Researcher: What stands out on this target is a tyrosine at the end of a helix, with an acidic loop beside it and a lysine-bearing helix nearby. The target is a BolA family transcriptional regulator from a Gammaproteobacteria bacterium, possibly just one domain of it. The binder is a nanobody.

The target's sequence: MDNNQIQELIRSYLDDVSDLSISGQDCNFSIKIVSKDFINMSTIDRHKVIMKLFTDLLQSGELHAISLDLKAPSEV

The starting nanobody: QVQLVETGGGSVQAGDSLTLSCAASERIFSYFNIGWYRQVPGKEREPVAALDVVYDRTNYADSVEGRFTISRDNAKNTMYLRMSSLKPEDTAVYYCAAWTLVRSRDSPNYWGQGTQVTVSS

Predicted starting complex, target first:
């Protein structure tokens, strides 16, 4: 799975993405998302929501590891 | 661009059981909340059952609690509504729906086209 496929998955799932940064390679990615959808969500809930997108890919081995930085626009 | 298609509707007698299926065109049921709704002509569509994908918690309308069961099979990309002890008042068009974790069940991302269930006395 590459950077573009990860972007498409995130952008298709969230209703708003004001910033999206993906770094890393070889199935290890660091992902930064700025989204209005995270307003009024705890950090823990944000991680649960986004990690749910990738659970099957982590289990299949298409992804090895993901690190998440998930913020609302007011937090940047 | 996800399509949801309901099957399994039909005409049955009061007291019978019926299972509805909802197939998705893409593998979404591992990360979408899912639900079943029904609509009687002239009335608003109402929620019947929902499954929270994060906690695997089910929620049912009071009128169907104990008689209906929502479930899913992620490998087959299908969700189900098992209906038992059917009553004439369960007669409606049944819809499946799915929504992301950033939405509520009042604003689904995807709807099926519906399947008719008719329960005669």
């Amino acid at each position: 799975m590459d950077n573009n496929q990860i972007q498409e998955l995130i952008r298709s799932y969230l209703d708003d993405v004001s910033d999206l940064s993906i770094s890393g390679q070889d199935c290890n990615f660091s992902i930064k998302i700025v989204s209005k959808d995270f307003i009024n969500m705890s950090t823990i809930d944000r991680h649960k929501v986004i990690m749910k997108l990738f659970t099957d890919l982590l289990q299949s081995g298409e992804l090895h590891a993901i690190s998440l930085d998930l913020k609302a626009p007011s937090e940047v | 661009q996800v399509q949801l298609v309901e099957t399994g509707g039909g005409s049955v007698q009061a007291g019978d059981s019926l299972t509805l299926s909802c197939a998705a065109s893409e593998r979404i049921f591992s990360y979408f909340n899912i639900g079943w709704y029904r609509q009687v002509p002239g009335k608003e569509r109402e929620p019947v059952a929902a499954l929270d994908v994060v906690y695997d918690r089910t929620n049912y309308a009071d009128s169907v609690e104990g008689r209906f069961t929502i479930s899913r099979d992620n490998a087959k990309n299908t969700m189900y509504l098992r209906m038992s002890s059917l009553k004439p008042e369960d007669t409606a068009v049944y819809y499946c729906a799915a929504w992301t974790l950033v939405r509520s069940r009042d604003s689904p991302n995807y709807w099926g086209q519906g399947t008719q269930v008719t329960v005669s006395s």

How do the two meet?

Modeller: The tyrosine is the target's Tyr13. Numbering here simply runs along each chain as shown, not by an antibody scheme. In the nanobody's first loop, CDR1, Tyr31 and Phe32 both pack on Tyr13, and Tyr31 also reaches Lys52 and Leu53. Its neighbour Ser30 hydrogen-bonds with Asp56. In CDR2, Tyr55 hydrogen-bonds with Lys48. In CDR3, Thr100 and Leu101 lie on Tyr13, with Leu101 extending to Val49 and Lys52. Val102 packs on Leu14 and Asp37, and Arg103 forms a salt bridge with Asp15. The backbones of Tyr31 and Leu101 each hydrogen-bond to Tyr13. All of this is computed: the complexes are predicted structures, and each verdict on binding comes from scoring their interfaces, not from a measurement.

Researcher: Start in CDR2 with the mutation V53I. The binder's Val53 makes only slight contact with the target's Lys52. What does one extra carbon do?

Modeller: The mutant comes out behind in the prediction, so the starting nanobody remains the working design. Ile53 has no reliably predicted position, so its contacts can't be read. Both side chains are greasy and similar in size, and nothing in the contacts explains the drop.

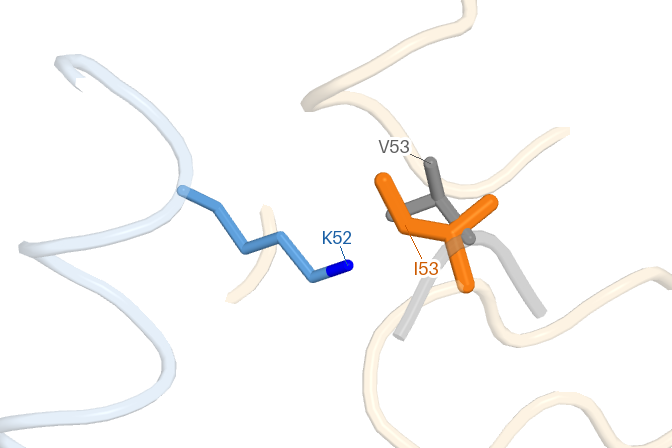
V53I beside the target's Lys52, with the old side chain in gray, the new one in orange and the target in blue. The close-ups each come from a single predicted structure, whose polar contacts are dashed; the text follows the consensus of the predictions, so the two can differ.

Researcher: Now a mutant with four mutations: S30D, Y31N, L101P and V102A. The old residues are Ser30, bonded to Asp56; Tyr31, on Tyr13, Lys52 and Leu53; Leu101, on Tyr13, Val49 and Lys52; and Val102, on Leu14 and Asp37.

Modeller: It scores far below the working design, which stays unchanged. None of the four new residues is placed with confidence. One plausible contributor is Asp30, which would bring a negative charge towards the target's own Asp56. The four changes arrive together, though, so the loss can't be pinned on any one of them.

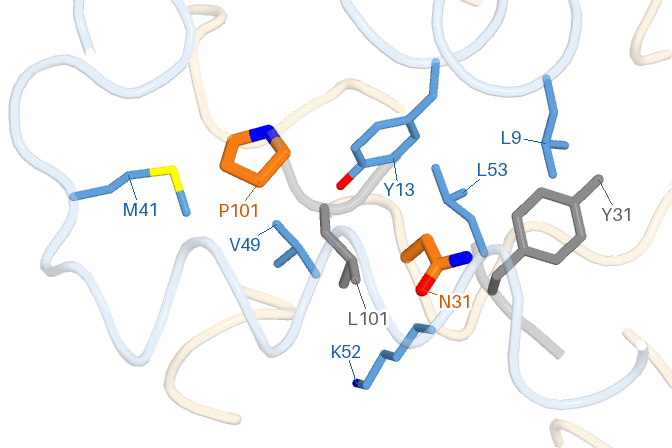
Y31N and L101P, with the target's Leu9, Tyr13, Met41, Val49, Lys52 and Leu53.

Researcher: Take position 31 by itself, then: Y31T. The old tyrosine packs on Tyr13, Lys52 and Leu53, and its backbone bonds to Tyr13. Can a small side chain serve there?

Modeller: The predicted effect is strongly negative, and Tyr31 stays. The model doesn't settle on a position for Thr31. Threonine has no aromatic ring and much less surface to lay against the target, which probably accounts for at least part of the loss.

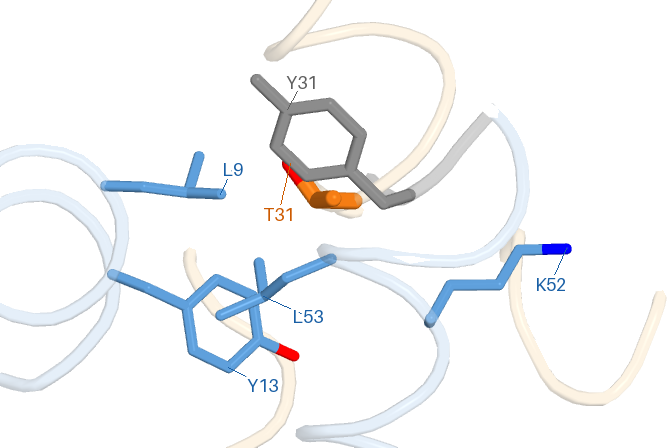
Y31T, with the target's Leu9, Tyr13, Lys52 and Leu53.

Researcher: Next door, S30R. Ser30 hydrogen-bonds with the target's Asp56, and arginine would put a positive charge opposite that acid.

Modeller: On charge alone it looks reasonable, yet the mutant is predicted to be strongly deleterious. The working design keeps Ser30. Arg30 isn't confidently placed, so there is no sign that it reaches Asp56, and the contacts leave the result unexplained.

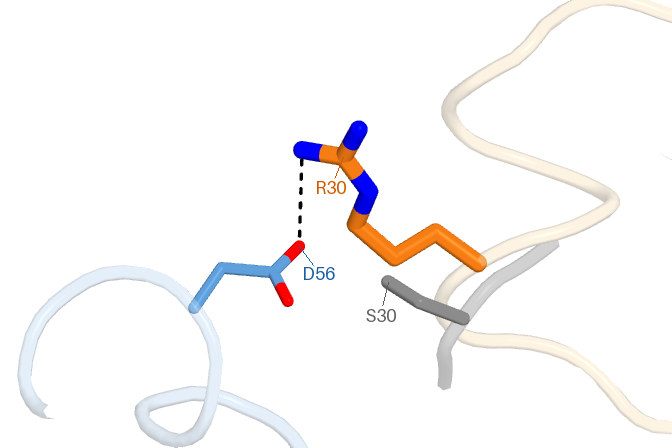
S30R near the target's Asp56.

Researcher: In CDR3, T100W. Thr100 packs on Tyr13, and tryptophan would offer a large aromatic surface to the same residue.

Modeller: It comes out far behind, and Thr100 is retained. The prediction gives no dependable position for Trp100. Tryptophan is much bulkier than threonine, so crowding against Tyr13 is a likely cause, though the model can't confirm it.

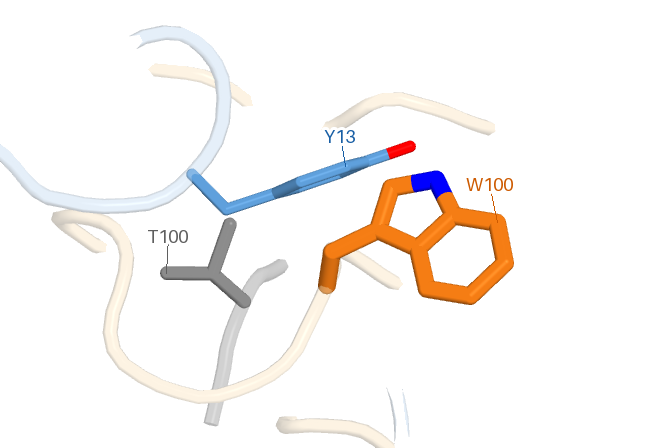
T100W near the target's Tyr13.

Researcher: Back to CDR1 for F32Y. Phe32 packs on Tyr13, and the mutation keeps the ring while adding a hydroxyl.

Modeller: This mutant scores above the working design and replaces it, so Tyr32 is carried forward. The new residue still packs on Tyr13, while Leu101 no longer does so with its side chain. No new hydrogen bond appears. The hydroxyl may simply suit a partly polar surface better than a bare ring, but that is an inference.

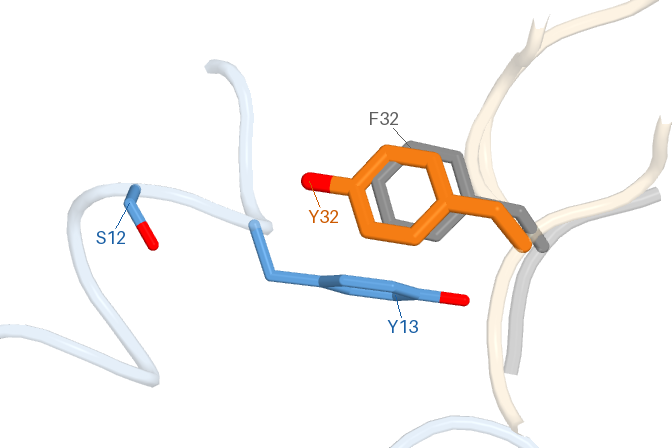
F32Y, with the target's Ser12 and Tyr13.

Researcher: With Tyr32 in place, consider R103N. Arg103 makes a salt bridge with the target's Asp15, and asparagine is polar but uncharged.

Modeller: The predicted effect is strongly negative, so Arg103 remains. Asn103 has no trustworthy placement. It can't form a salt bridge, and losing the charge pairing with Asp15 is the likeliest reason for the fall.

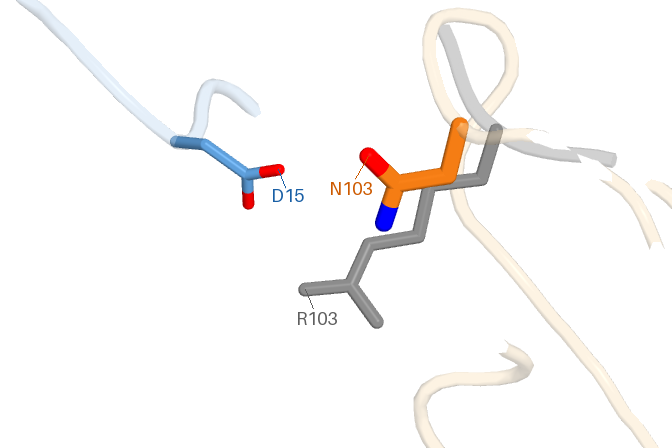
R103N near the target's Asp15.

Researcher: Does S30R behave differently now that Tyr32 is present? Ser30 still bonds with Asp56.

Modeller: No, the mutant again scores far below the working design, and Ser30 stays. Arg30 is still without a confident position. Opposite charge evidently isn't sufficient in this setting, and the contacts don't say why.

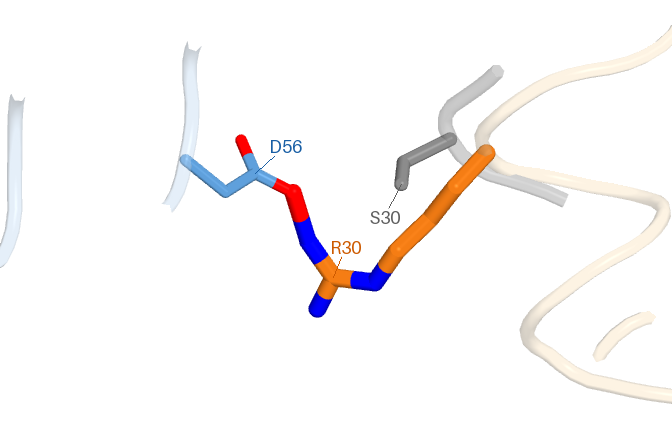
S30R beside the target's Asp56, in the design carrying Tyr32.

Researcher: Then Y31V. In the working design, Tyr31 packs on Leu9, Tyr13, Lys52 and Leu53, and its backbone bonds to Tyr13. Valine is smaller but still greasy.

Modeller: Valine is predicted to be strongly deleterious, and Tyr31 is kept. This time the position can be read. Val31 retains the backbone bond and the packing on Tyr13, Lys52 and Leu53, but loses Leu9. Elsewhere, Ser30 drops its bond with Asp56 and Val53 drops its backbone bond to Lys52, while Val102 gains packing on Leu14. The smaller side chain probably supports this corner less well.

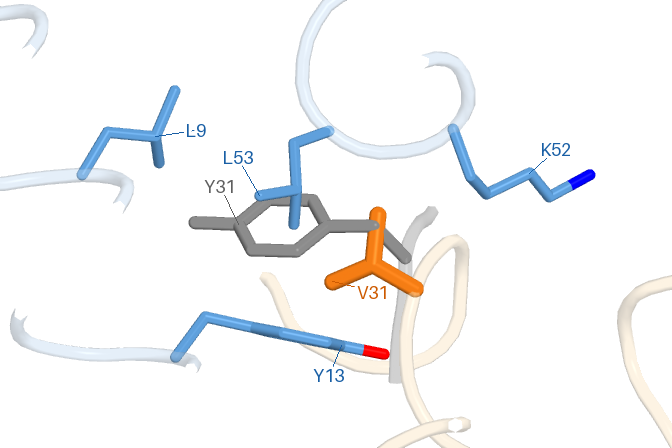
Y31V, with the target's Leu9, Tyr13, Lys52 and Leu53.

Researcher: At position 32, try Y32L. Tyr32 packs on Tyr13, and leucine keeps a fair amount of greasy bulk without the ring.

Modeller: It comes out far behind, and Tyr32 holds its place. Leu32 can't be positioned with confidence. Since phenylalanine and tyrosine both pack on Tyr13 here, the missing aromatic ring is a reasonable suspect.

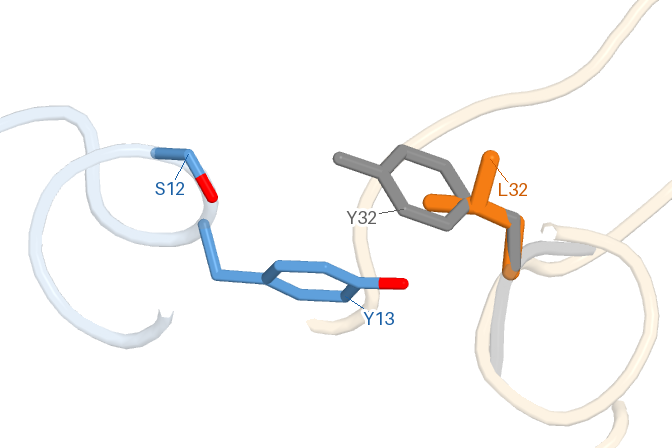
Y32L, with the target's Ser12 and Tyr13.

Researcher: And a charged residue at 31, Y31E? The old tyrosine touches Leu9, Tyr13, Lys52 and Leu53, so the glutamate would have a lysine nearby.

Modeller: The mutant scores far below, leaving the working design as it was. Glu31's position is unreliable, and no pairing with Lys52 can be claimed. The mutation removes the ring and puts a charge near two leucines, which likely costs more than the lysine could repay.

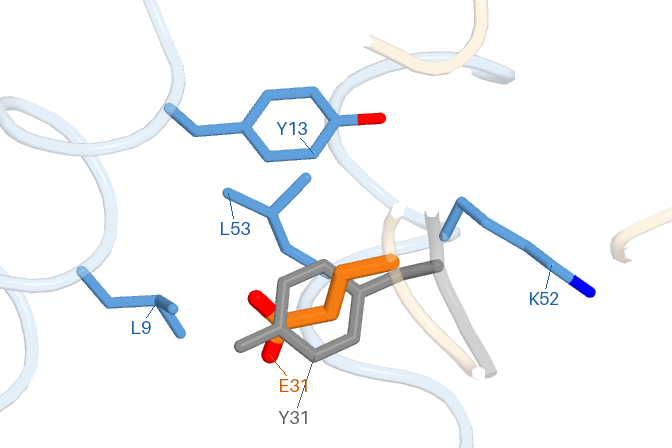
Y31E laid onto the earlier design's pose, with the target's Leu9, Tyr13, Lys52 and Leu53.

Researcher: Another group: Y31V, V53A, V54D and V102W. Tyr31 has the contacts just described. Val53 packs on Lys52 and bonds to it through its backbone, Val54 makes slight contact with Lys52, and Val102 packs on Asp37.

Modeller: The predicted effect is strongly negative, and none of the four is adopted. Their positions are all uncertain. Y31V does badly by itself in this same design, so it may account for much of the loss. What the other three contribute can't be separated out.

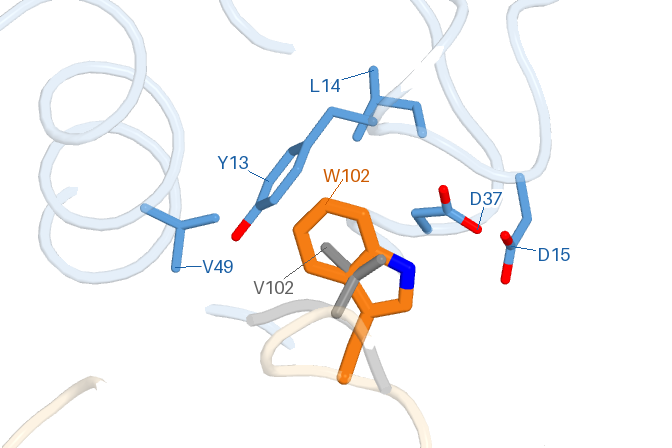
V102W, with the target's Tyr13, Leu14, Asp15, Asp37 and Val49.

Researcher: What about a residue away from the contact surface? R57T changes Arg57 in CDR2, which has no steady contact with the target.

Modeller: That mutant comes out ahead in the prediction and becomes the working design, now with Thr57 as well as Tyr32. Thr57 has no steady contact either, so the interface offers no explanation for the gain.

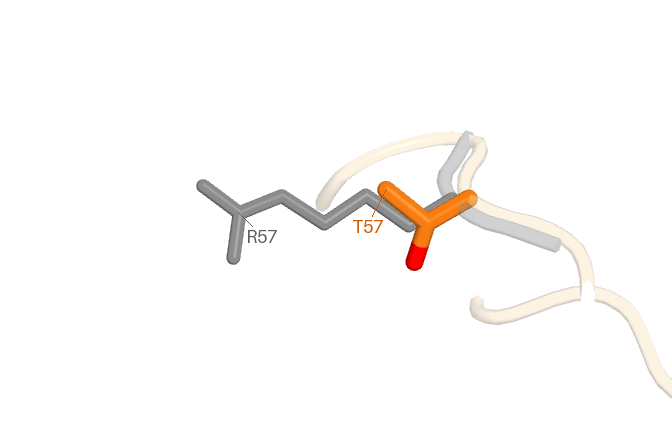
R57T, where no target residue lies close enough to be drawn.

Researcher: From that design, four mutations together: Y32I, V102N, R103Y and N109D. Tyr32 packs on Tyr13, Val102 on Asp37, and Arg103 on Asp15 with a salt bridge, while Asn109 only grazes Asp15.

Modeller: Together they are predicted to be strongly deleterious, and the working design stands. No new side chain has a dependable position. Tyr103 can't replace the salt bridge, and Asp109 would add a negative charge near Asp15. Either could hurt, but the mutant doesn't show which change matters most.

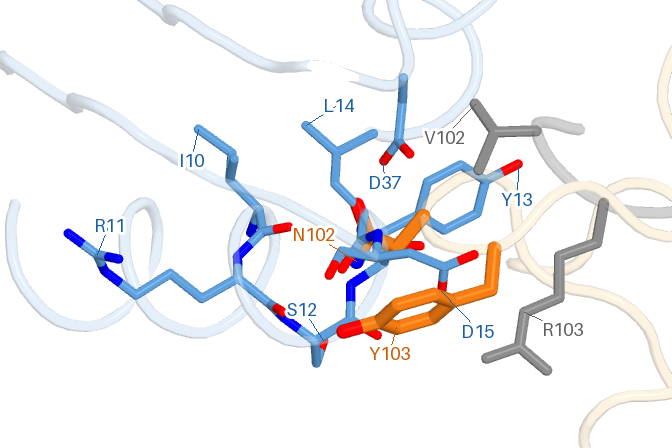
V102N and R103Y laid onto the earlier design's pose, with the target's Ile10, Arg11, Ser12, Tyr13, Leu14, Asp15 and Asp37.

Researcher: Y31T once more, now with Tyr32 and Thr57 present. Tyr31 still covers Leu9, Tyr13, Lys52 and Leu53, with its backbone bonded to Tyr13.

Modeller: It again scores far below, and Tyr31 stays. Here Thr31 can be placed: it keeps the backbone bond to Tyr13, but its side chain packs only on Leu53. The Ser30 bond with Asp56 and the Val53 backbone bond to Lys52 both disappear. The small side chain probably covers too little of the surface.

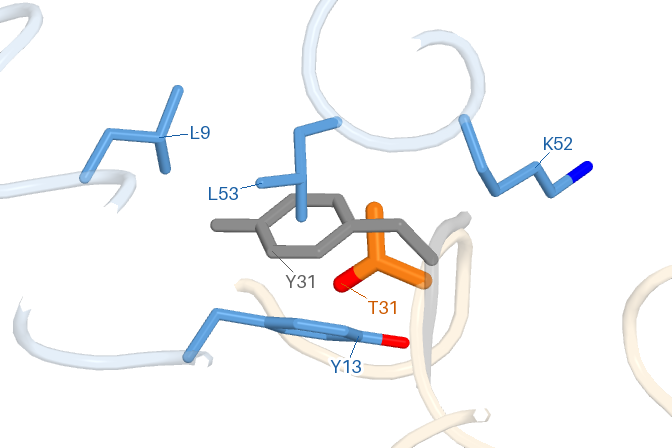
Y31T, with the target's Leu9, Tyr13, Lys52 and Leu53, in the design carrying Thr57.

Researcher: And S30R in this same design, where Ser30 bonds with Asp56?

Modeller: The result is a large drop once more, and Ser30 is kept. Arg30 has no confident position in this setting either. The charge argument remains sound on paper, but the contacts give no reason for the failure.

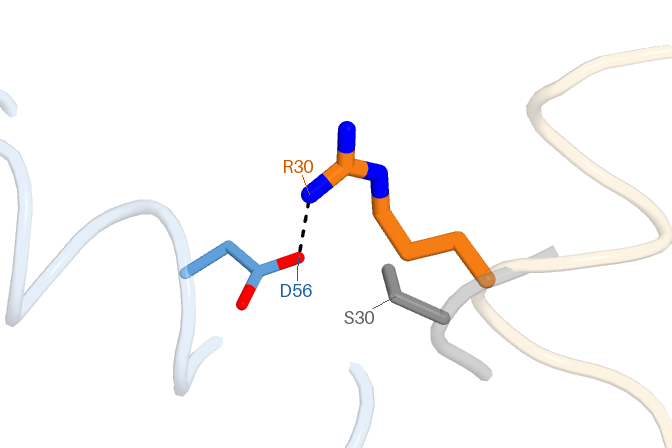
S30R beside the target's Asp56, in the design carrying Tyr32 and Thr57.

Researcher: Now combine S30R, Y31T, I34M and L101P. Ser30 bonds with Asp56. Tyr31 packs on Leu9, Tyr13, Lys52 and Leu53, and Leu101 on Val49 and Lys52, each with a backbone bond to Tyr13. Ile34 has no steady contact.

Modeller: This mutant scores above the working design, and all four mutations are carried forward. Arg30 now packs on Asp56 and forms a salt bridge with it. Thr31 keeps its backbone bond to Tyr13 and packs there, and Pro101 packs on Tyr13 and Val49. Met34 touches nothing steadily. In CDR2, Val54 gains packing on Lys48 and Val49, and Tyr55 gains a hydrogen bond with Asp45. The new salt bridge probably helps, but S30R and Y31T each fail alone in the previous design, so the gain belongs to the set.

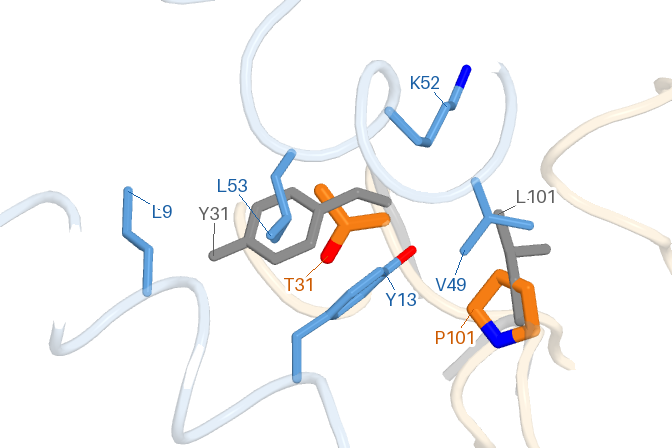
Y31T and L101P, with the target's Leu9, Tyr13, Val49, Lys52 and Leu53.

Researcher: With that set in place, T31S is a small step. Thr31 packs on Tyr13 and bonds to it through its backbone.

Modeller: Small as it is, the mutant comes out far behind, and Thr31 remains. Ser31 keeps the backbone bond and the packing on Tyr13, and even adds Lys52. Serine lacks threonine's methyl group, but the listed contacts don't explain so large a loss.

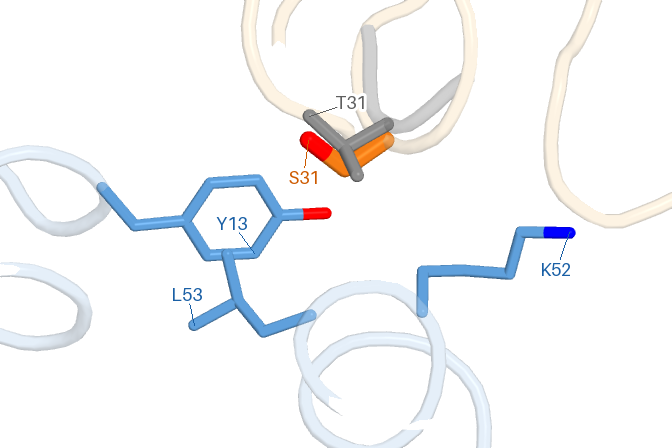
T31S, with the target's Tyr13, Lys52 and Leu53.

Researcher: One more group: R30K, V53Q, P101F and V102Y. Arg30 pairs with Asp56, Val53 packs on Lys52 and bonds to it through its backbone, Pro101 packs on Tyr13 and Val49, and Val102 on Leu14 and Asp37.

Modeller: The predicted effect is strongly negative, so all four old residues stay. None of the replacements is confidently placed. Lys30 keeps the positive charge, so charge loss there isn't the answer. Two bulky rings in CDR3 may crowd the site, but the mutations aren't separated.

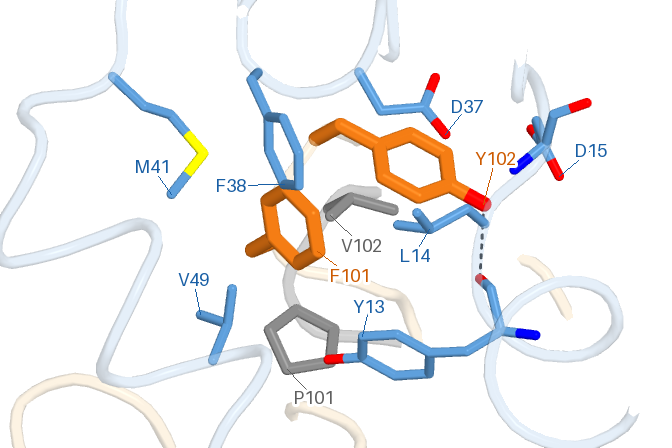
P101F and V102Y, with the target's Tyr13, Leu14, Asp15, Asp37, Phe38, Met41 and Val49.

Researcher: So which design is best overall?

Modeller: The one carrying S30R, Y31T, F32Y, I34M, R57T and L101P. It is predicted to be far better than the starting nanobody, and its modelled interface is confident. Whether it binds in reality is unknown.

The best design: QVQLVETGGGSVQAGDSLTLSCAASERIFRTYNMGWYRQVPGKEREPVAALDVVYDTTNYADSVEGRFTISRDNAKNTMYLRMSSLKPEDTAVYYCAAWTPVRSRDSPNYWGQGTQVTVSS

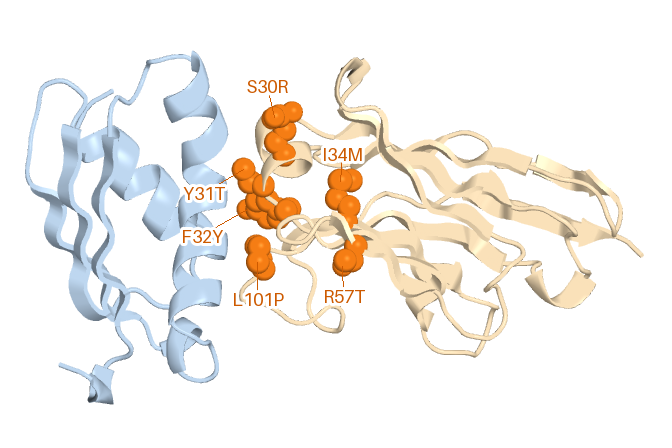
The whole final complex, target in pale blue and binder in pale orange, with the side chains that differ from the start as orange spheres.

Researcher: What does this target seem to want from a binder?

Modeller: The predictions favor an aromatic residue at binder position 32, packed on the target's Tyr13. Tyrosine does better than phenylalanine there, and leucine does much worse. They also favor a positive charge at 103 to pair with Asp15, since asparagine loses heavily. At 100, compact threonine is preferred to tryptophan.

Positions 30, 31 and 101 are best considered together. With Ser30 and Leu101, the predictions favor a large tyrosine at 31 over threonine, valine or glutamate. With Arg30, Met34 and Pro101, threonine works at 31 and serine doesn't. Arginine at 30 pairs with Asp56 only in that set, so a mutation that fails alone may still be worth trying in company.

At 53, valine does better than isoleucine. Val54 and Val102 also offer small greasy contacts, but their replacements are only tried in groups, so the case for keeping them is weaker. Tyr55 bonds with Asp45 in the best design and is never varied. R57T is a reminder that a predicted gain can come from outside the contacts.

What to avoid, on these predictions, is losing the ring at 32, losing the charge at 103, or forcing a tryptophan in at 100. Adding acids near Asp15 or Asp56 is also doubtful on charge grounds, though the mutants that do so change other residues too.